# Designing an antibody Fv against Collinsella acylphosphatase

A tryptophan on a helix is the landmark of this site on acylphosphatase from Collinsella. It forms an aromatic patch with nearby phenylalanines, beside a glycine-rich loop. All structures and binding effects described here are inferred by computation, not observed in experiments.

Target sequence: MTPQTCVDEILSAGSTEDIIRVHVLFCGPVQGVGFRWNMQSFAEEAGVAGWVKNLPDGATVEAELEGTRIAVAQLIARMDAHYEQFDAWFPSRFEVGSWREVSLQHDTSFTVRR

Starting Fv: VH: QVQLQESGPGLVKPSETLSLTCTVSGFSLTNYYNHWVRQAPGKGLEWLGVINQNGGIIYNTPFTSRLTISVDTSKNQFSLKLSSVTAADTAVYYCARMWDFIIDHWGQGTLVTVSS VL: EIVLTQSPDFQSVTPKEKVTITCRASQSVIKYFHWYQQKPDQSPKLLIKHATTLESGIPSRFSGSGSGTDFTLTINSLEAEDAATYYCQQVFSPPVTFGQGTKLEIK

A model of the two together, with the target as the first chain:
Amino acid sequence: MTPQTCVDEILSAGSTEDIIRVHVLFCGPVQGVGFRWNMQSFAEEAGVAGWVKNLPDGATVEAELEGTRIAVAQLIARMDAHYEQFDAWFPSRFEVGSWREVSLQHDTSFTVRR
Amino acid sequence: QVQLQESGPGLVKPSETLSLTCTVSGFSLTNYYNHWVRQAPGKGLEWLGVINQNGGIIYNTPFTSRLTISVDTSKNQFSLKLSSVTAADTAVYYCARMWDFIIDHWGQGTLVTVSS
Amino acid sequence: EIVLTQSPDFQSVTPKEKVTITCRASQSVIKYFHWYQQKPDQSPKLLIKHATTLESGIPSRFSGSGSGTDFTLTINSLEAEDAATYYCQQVFSPPVTFGQGTKLEIK
Repeated sequence: MTPQTCVDEILSAGSTEDIIRVHVLFCGPVQGVGFRWNMQSFAEEAGVAGWVKNLPDGATVEAELEGTRIAVAQLIARMDAHYEQFDAWFPSRFEVGSWREVSLQHDTSFTVRR
Repeated sequence: QVQLQESGPGLVKPSETLSLTCTVSGFSLTNYYNHWVRQAPGKGLEWLGVINQNGGIIYNTPFTSRLTISVDTSKNQFSLKLSSVTAADTAVYYCARMWDFIIDHWGQGTLVTVSS
Repeated sequence: EIVLTQSPDFQSVTPKEKVTITCRASQSVIKYFHWYQQKPDQSPKLLIKHATTLESGIPSRFSGSGSGTDFTLTINSLEAEDAATYYCQQVFSPPVTFGQGTKLEIK
């Protein structure tokens, strides 16, 4: 699904002020392009906790994002907008392979995992 | 274990083509962005260009008419050719590896002198 | 093209002093910003990545701060081996650009 479709689905699933945690798979040219570091930076600004890591397949980034529904959705939208705007290097767009709500972990920070 | 090594002639005549090869070990070129950077004696660092995992290339604007970057994945090598050189092209030339928009490893550098 | 301006260009310092080097970008680079050390006749060495993260194997006396346009490299207790030229770098947008360098010498 496109990042915008993912954002719309997350926002329609409940109230914008709900505290949620989502598991997300990001697909495409997402490894070796600063994706995880950008997500950490944007998550810190948005008050979203959790983690992000590269999967061994070389093509997928896995994350868990915990915060208000609106903050989680806006984080994904901001990642999409950044990669569209950052096309000065090479065209780089990502898709969302899957997302689902998961149990809260009450994380207080956002970490990049290896 | 990650290593990059520049090689090529250290002396090039004006108007000729400067040609360098970077041989890498401990990683596959096709998994990284790879850069050429130079440094004139006593001066700062000047970025020349990059080649990505898919063979996409960006050159620094002043060099677009003279610079060619290429890759030989079977040899784990990438190369630089700079045509029509002058004394202003005298520099130490570095190859470098980038992952996640961090240049984390540099070659030792090779001095190329442009002189008649 | 994003211009990086370092300050100072040169500093002669006494061992164990605190050293601060600044770098200002002509536009925001977010955290696509790194610091390098270069000793005479050596290649650049990565010190600080993403503006604030210490590279593995770099002594803890080195630290980086800032985001956006204003960045600082700090050496808390200078050692003789820290005599080198220091460069800031942005990789937010091509061309990749570097600051003009800051040369540190030990008195």

Binder residues are marked HC (heavy chain) or LC (light chain), and unmarked residues are the target's. Numbering is sequential along each chain. Each design mutates the reference, the best design so far, beginning with the starting Fv.

## Design 1

LC Ser93→Asp is disfavored by the calculation. The CDR-L3 serine only grazes target Ala88 and Trp89, and the mutant cannot be placed reliably. A charge may be costly beside this nonpolar surface.

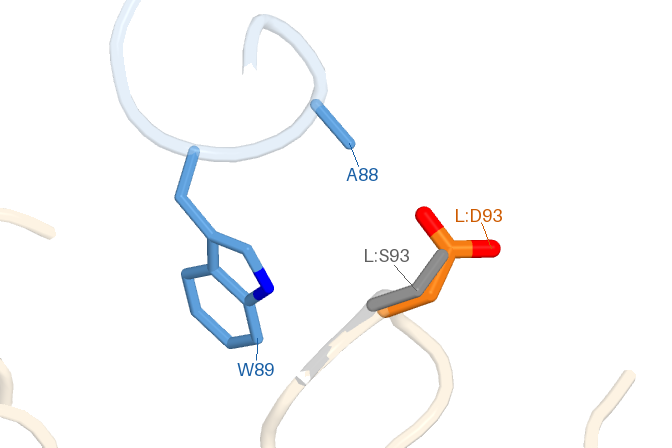
LC Ser93→Asp near target Ala88 and Trp89, with the old side chain gray, the new one orange and the target blue. The close-ups each come from a single predicted structure, whose polar contacts are dashed; the text goes by what most predictions agree on, which may be fewer bonds.

## Design 2

HC Ile57→Trp/HC Asp100→Gln/LC His50→Met/LC Pro94→Phe is less likely to bind, by the model, and has no dependable placement. In the reference, HC Asp100 in CDR-H3 hydrogen-bonds to Trp37 and the backbone of Gly32, Val33 and Gly34, and forms a salt bridge with Arg36. Longer, neutral glutamine may fit this network poorly, though the other mutations could also contribute.

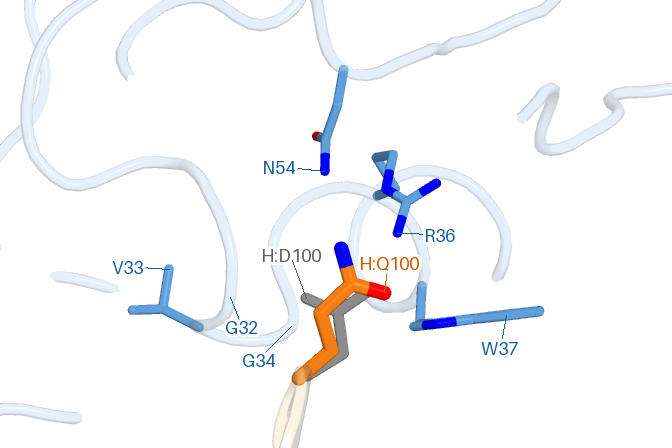
HC Asp100→Gln overlaid on the reference pose, with target Gly32 to Gly34, Arg36 and Trp37.

## Design 3

The calculation strongly favors HC Tyr33→Phe/HC Asn52→Leu/HC Ile58→Asn/LC Val96→Leu, which becomes the reference. In CDR-H1, HC Phe33 lies against Trp89 as well as the Phe90 that tyrosine reached. In CDR-H2, HC Leu52 meets Trp89 where asparagine met Phe90, while HC Asn58 largely withdraws from the patch. LC Leu96 keeps valine's contact with Trp89.

Elsewhere, HC Gln53 gains a hydrogen bond to the Gln31 backbone and HC Phe101 reaches Phe90. The Arg36 salt bridge is lost, as are the contacts of HC Val50 with Phe90 and LC His50 with Trp37. Better nonpolar packing around Trp89 and Phe90 plausibly outweighs these losses, but no single mutation can be credited.

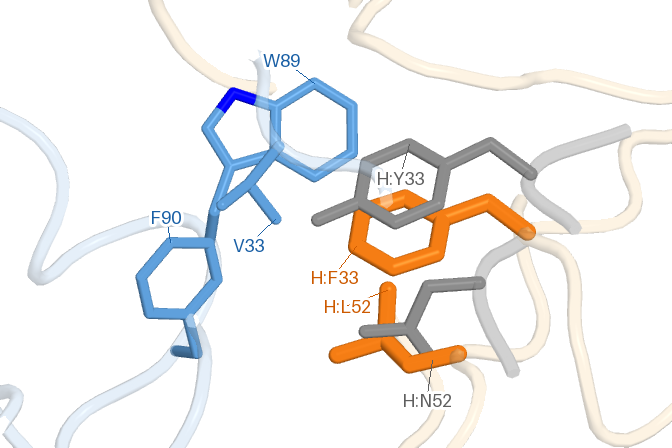
HC Tyr33→Phe/HC Asn52→Leu with target Val33, Trp89 and Phe90.

## Design 4

With HC Gln53→Lys/HC Phe101→Met/LC Val91→Ile/LC Phe92→Gly, the model finds binding less likely. HC Lys53 keeps the bond to Gln31, but HC Met101 misses Trp89, and LC Gly92 gives up packing against Gln85 and Phe86. The Fv shifts, and the backbones of LC 91 and 92 stop hydrogen-bonding to Trp89. A looser hold on this tryptophan may be the cause, although HC Trp47 now touches it.

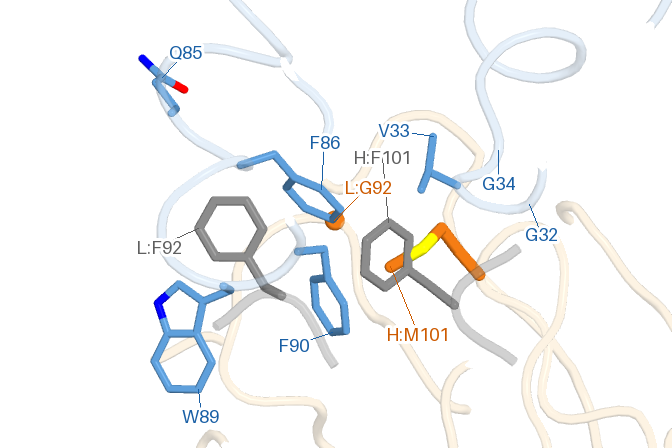
HC Phe101→Met/LC Phe92→Gly with target Val33, Gln85, Phe86, Trp89 and Phe90.

## Design 5

HC Asp100→Phe is strongly disfavored by the calculation, and no trustworthy complex emerges. Aspartate hydrogen-bonds to Trp37 and the backbone of Val33 and Gly34. A phenyl ring cannot replace those bonds and probably crowds the loop.

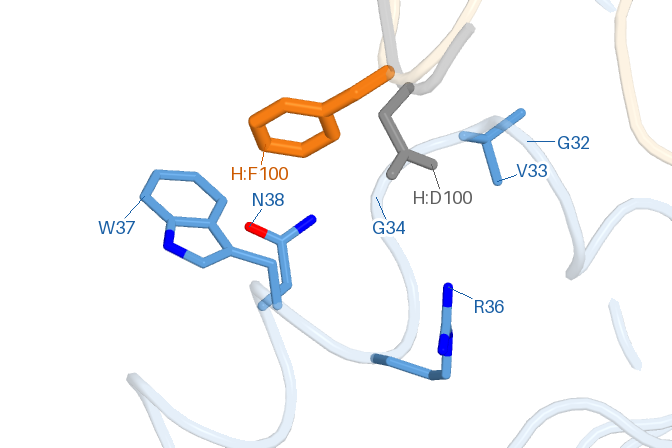
HC Asp100→Phe with target Gly32 to Gly34, Arg36 and Trp37.

## Design 6

LC Ile30→Gln leaves binding about as likely, by the model, and is not kept. This CDR-L1 position trades a glancing contact with Gln85 for a hydrogen bond. At the rim of an interface, such a bond may merely replace one made with water.

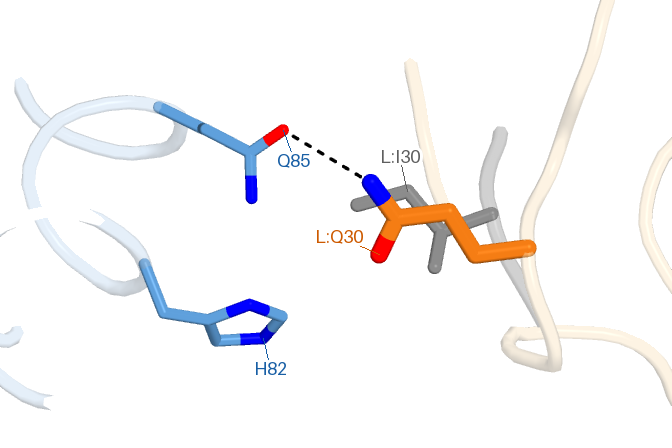
LC Ile30→Gln with target His82 and Gln85.

## Design 7

HC Trp99→Tyr is favored by the calculation and is carried into the reference. Either ring rests against Gly32 from CDR-H3, so the contacts do not explain the gain. The smaller ring may simply sit more easily against the loop.

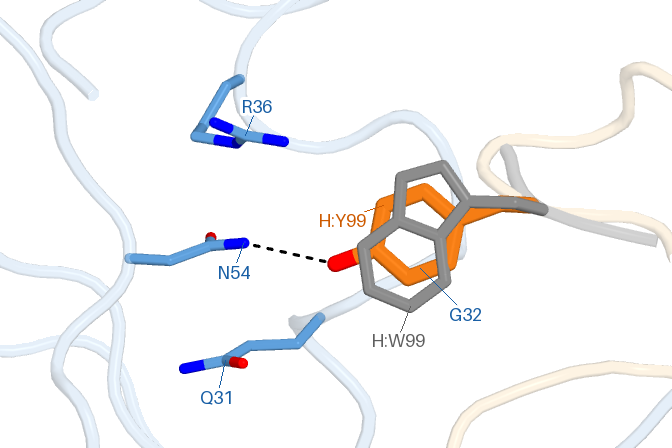
HC Trp99→Tyr with target Gln31, Gly32, Arg36 and Asn54.

## Design 8

HC Gln53→Pro/HC Asn58→Arg/LC Val91→Leu/LC Pro94→Ala is far less likely to bind, by the model. HC Arg58 gains a hydrogen bond to the Ala88 backbone, but HC Pro53 loses the bond to Gln31, LC Leu91 the bond to Trp89, and LC Ala94 the contact with Ala88. HC Leu52, HC Met98 and LC Leu96 also come away from Trp89, suggesting that its pocket opens.

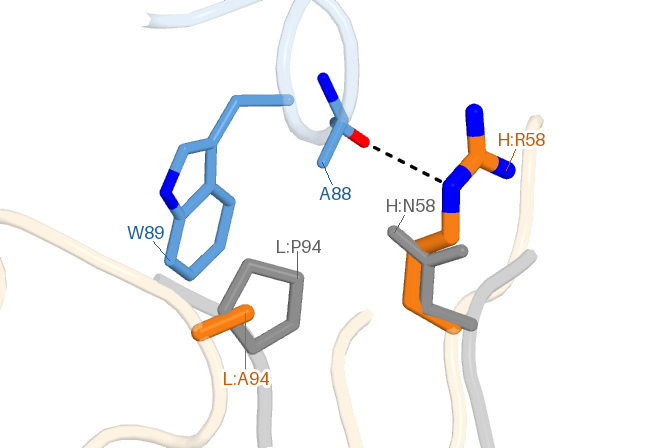
HC Asn58→Arg/LC Pro94→Ala with target Ala88 and Trp89.

## Design 9

The calculation strongly disfavors HC Phe33→Asn/HC Phe101→Met/LC Val91→Ile/LC Phe92→Tyr and leaves its position uncertain. In the reference, every one of these residues touches Trp89. Removing the heavy-chain rings plausibly undermines the aromatic packing, though the effects cannot be separated.

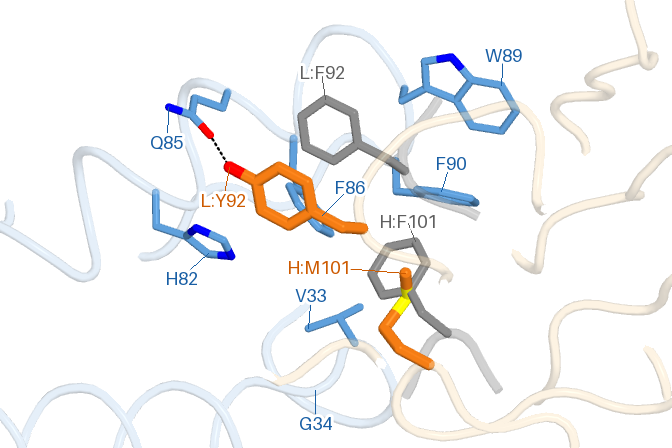
HC Phe101→Met/LC Phe92→Tyr with target Val33, Gln85, Phe86, Trp89 and Phe90.

## Design 10

HC Asp100→Lys makes binding much less likely, by the model, with no reliable complex to inspect. Aspartate can accept hydrogen bonds from the loop's backbone amides and from Trp37, whereas lysine's long, positive side chain is a donor. Together with Design 5, this suggests a need for a compact acceptor.

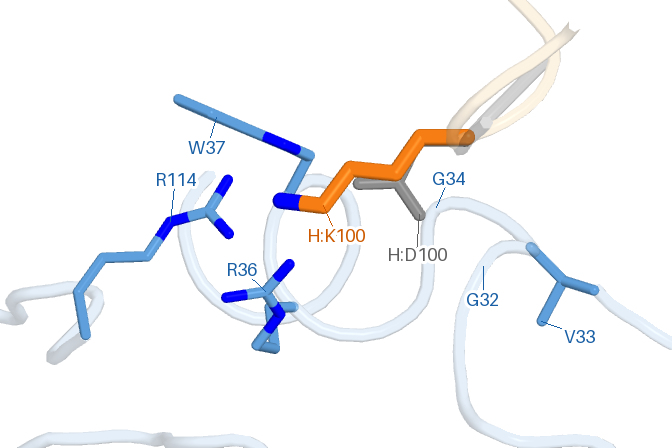
HC Asp100→Lys overlaid on the reference pose, with target Gly32 to Gly34, Arg36, Trp37 and Arg114.

## Design 11

LC Ile30→Gln, now on the reference carrying HC Tyr99, is neither favored nor disfavored by the calculation and is again left out. Isoleucine skims His82 and Gln85, and glutamine's hydrogen bond to Gln85 brings no evident benefit.

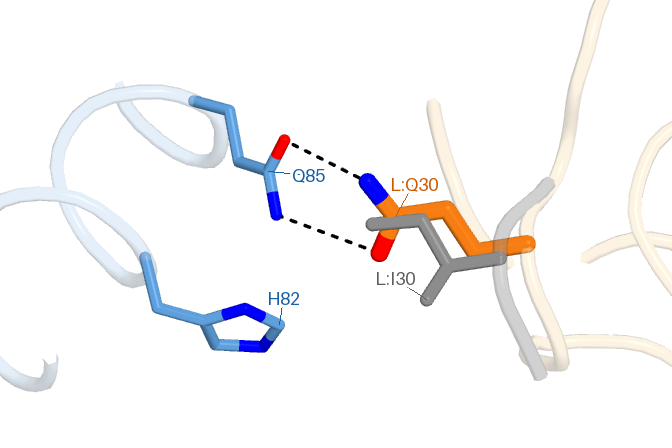
LC Ile30→Gln beside target His82 and Gln85.

## Design 12

HC Phe33→Asp/HC Leu52→Trp/HC Phe101→Tyr/LC Phe92→Val is heavily disfavored by the calculation. HC Trp52 still covers Trp89 and Phe90, but HC Asp33 and HC Tyr101 lose them. LC Val92 keeps Phe86 while losing Gln85 and the backbone bond to Trp89, and HC Gln53 releases Gln31. The added polar groups may suit the aromatic patch poorly.

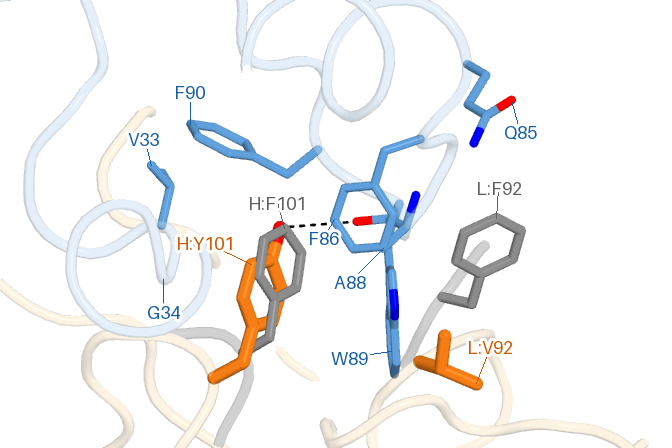
HC Phe101→Tyr/LC Phe92→Val with target Val33, Gln85, Phe86, Trp89 and Phe90.

## Design 13

For HC Tyr99→Phe/HC Phe101→Met/LC Ser93→His/LC Pro94→Ala, binding is far less likely, by the model. HC Phe99 stays on Gly32, and LC His93 remains peripheral. However, HC Met101 loses Phe86, LC Ala94 loses Ala88, and HC Met98 leaves Trp89. Thinner packing along the target helix is a possible explanation.

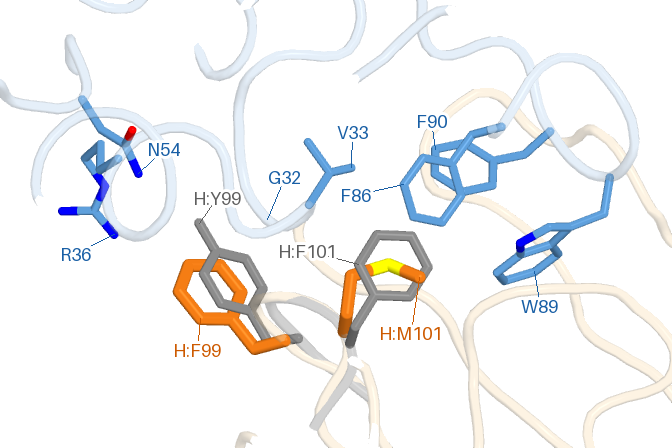
HC Tyr99→Phe/HC Phe101→Met with target Gly32, Val33, Phe86, Trp89 and Phe90.

## Design 14

HC Phe33→Val/HC Met98→Glu/HC Asp100→Ile/LC Ile30→Asp is strongly disfavored by the calculation and finds no credible placement. It removes the carboxylate that holds the glycine-rich loop, takes a ring away from Trp89 and Phe90, and puts a charge where methionine lay against Trp89. Any of these could be costly.

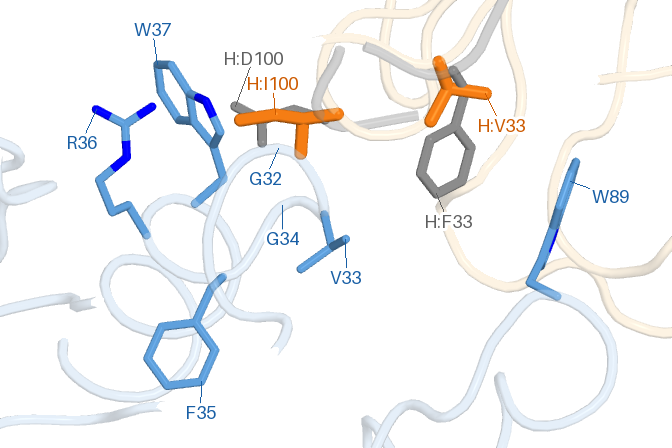
HC Phe33→Val/HC Asp100→Ile overlaid on the reference pose, with target Gly32 to Trp37 and Trp89.

## Design 15

By the model, HC Phe33→Ser is less likely to bind. Serine still touches Phe90 but no longer reaches Trp89. HC Leu52 also loses Trp89, LC Pro94 loses Ala88, and HC Asp100 loses its hydrogen bond to Trp37. New contacts from HC Met98 to Phe90 and LC His50 to Trp37 apparently do not compensate, suggesting that the ring helps seat the wider interface.

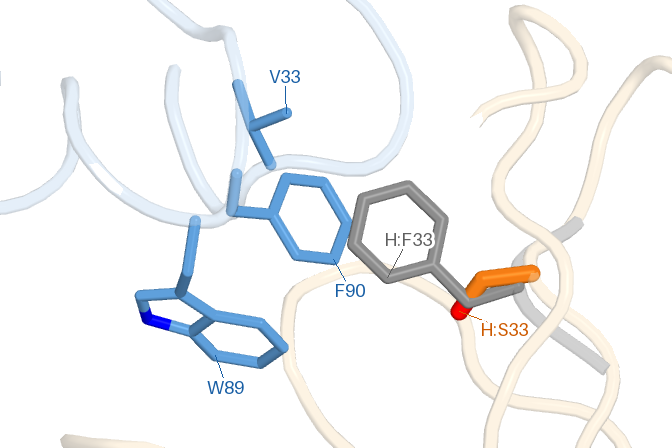
HC Phe33→Ser with target Val33, Trp89 and Phe90.

## Design 16

The calculation heavily disfavors HC Gln53→Arg/HC Phe101→Arg/LC Phe33→Leu/LC Pro94→Ala. HC Arg53 keeps the Gln31 bond, and LC 33 has no stable target contact before or after. HC Arg101 hydrogen-bonds to the Val33 backbone but leaves Trp89, which also loses its bonds to LC Val91 and LC Phe92. A charge in this nonpolar cluster may cost more than a new salt bridge between LC Lys31 and target Glu44 returns.

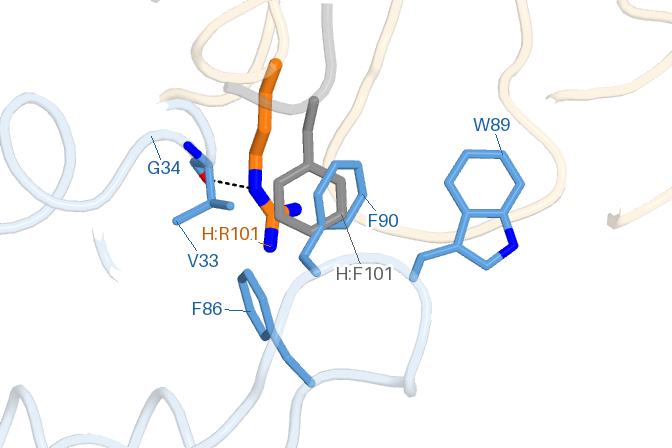
HC Phe101→Arg with target Val33, Phe86, Trp89 and Phe90.

## Design 17

HC Phe33→Tyr/HC Tyr99→Trp/LC Ile30→Gly/LC Leu96→Val is much less likely to bind, by the model. Apart from the glycine, which has no stable target contact, these mutations restore starting residues. HC Tyr33 trades Phe90 for Val33, HC Trp99 adds Gln31, LC Val96 keeps Trp89, and HC Asp100 loses its bond to Trp37. These modest changes only partly explain so large a drop.

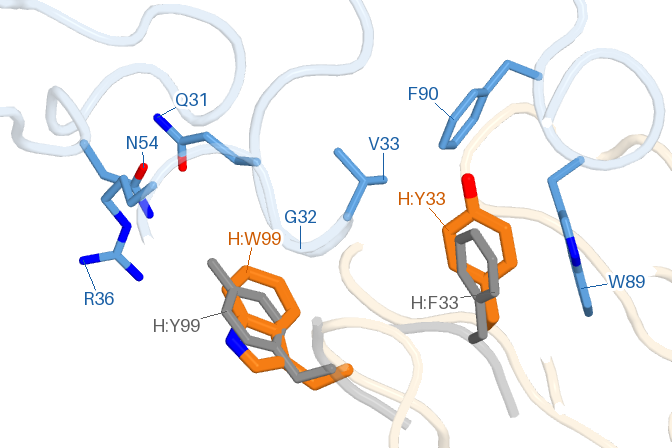
HC Phe33→Tyr/HC Tyr99→Trp with target Gln31 to Val33, Trp89 and Phe90.

## Design 18

HC Phe101→Gly is strongly disfavored by the calculation, which yields no convincing complex. This CDR-H3 ring links Val33 in the target loop with Phe86, Trp89 and Phe90. Glycine probably leaves a cavity between them and may make CDR-H3 more flexible.

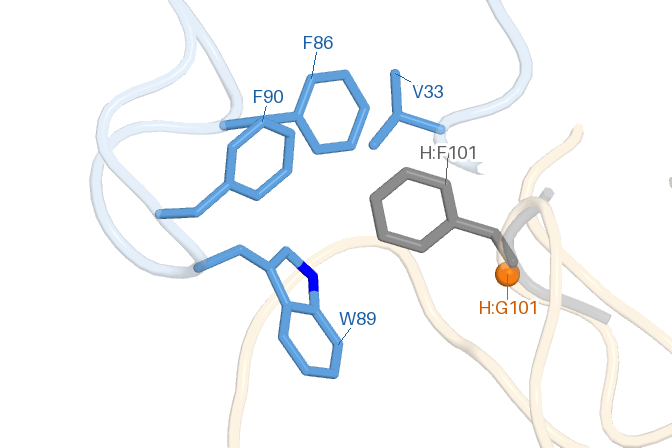
HC Phe101→Gly overlaid on the reference pose, with target Val33, Phe86, Trp89 and Phe90.

## What the target wants

The best design overall is Design 7, which carries HC Tyr33→Phe/HC Asn52→Leu/HC Ile58→Asn/HC Trp99→Tyr/LC Val96→Leu. The calculation strongly favors it over the start and predicts its interface with confidence.

Final Fv: VH: QVQLQESGPGLVKPSETLSLTCTVSGFSLTNYFNHWVRQAPGKGLEWLGVILQNGGINYNTPFTSRLTISVDTSKNQFSLKLSSVTAADTAVYYCARMYDFIIDHWGQGTLVTVSS VL: EIVLTQSPDFQSVTPKEKVTITCRASQSVIKYFHWYQQKPDQSPKLLIKHATTLESGIPSRFSGSGSGTDFTLTINSLEAEDAATYYCQQVFSPPLTFGQGTKLEIK

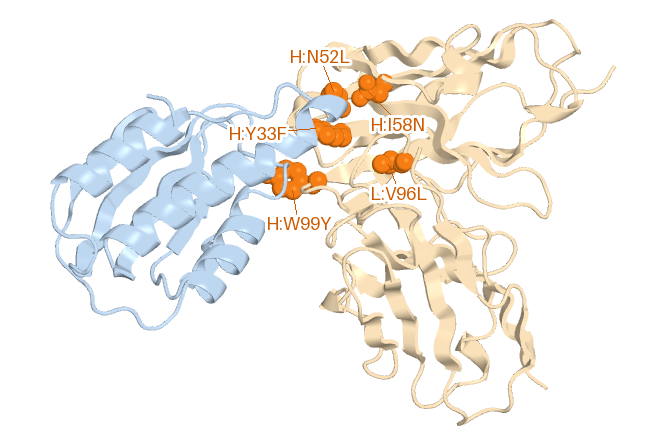
The final complex, with the target pale blue, the binder pale orange and side chains that differ from the start as orange spheres.

The predictions favor a nonpolar enclosure for target Trp89 and Phe90. Single mutations support phenylalanine at HC 33 and especially HC 101. HC Leu52, HC Met98, LC Pro94 and LC Leu96 complete the pocket, and LC Val91 and LC Phe92 hydrogen-bond to Trp89 through their backbones, although these positions vary only in combination. LC Tyr32, never mutated, bonds to Asn38 and His82.

At the glycine-rich loop, the predictions favor aspartate at HC 100 as a short hydrogen-bond acceptor, with tyrosine preferred to tryptophan at HC 99. They disfavor a bulky or positive replacement for that aspartate, small residues in place of the central phenylalanines, and aspartate at LC 93. An extra hydrogen bond at the rim makes little predicted difference, and designs that add polar contacts while loosening the enclosure of Trp89 are disfavored.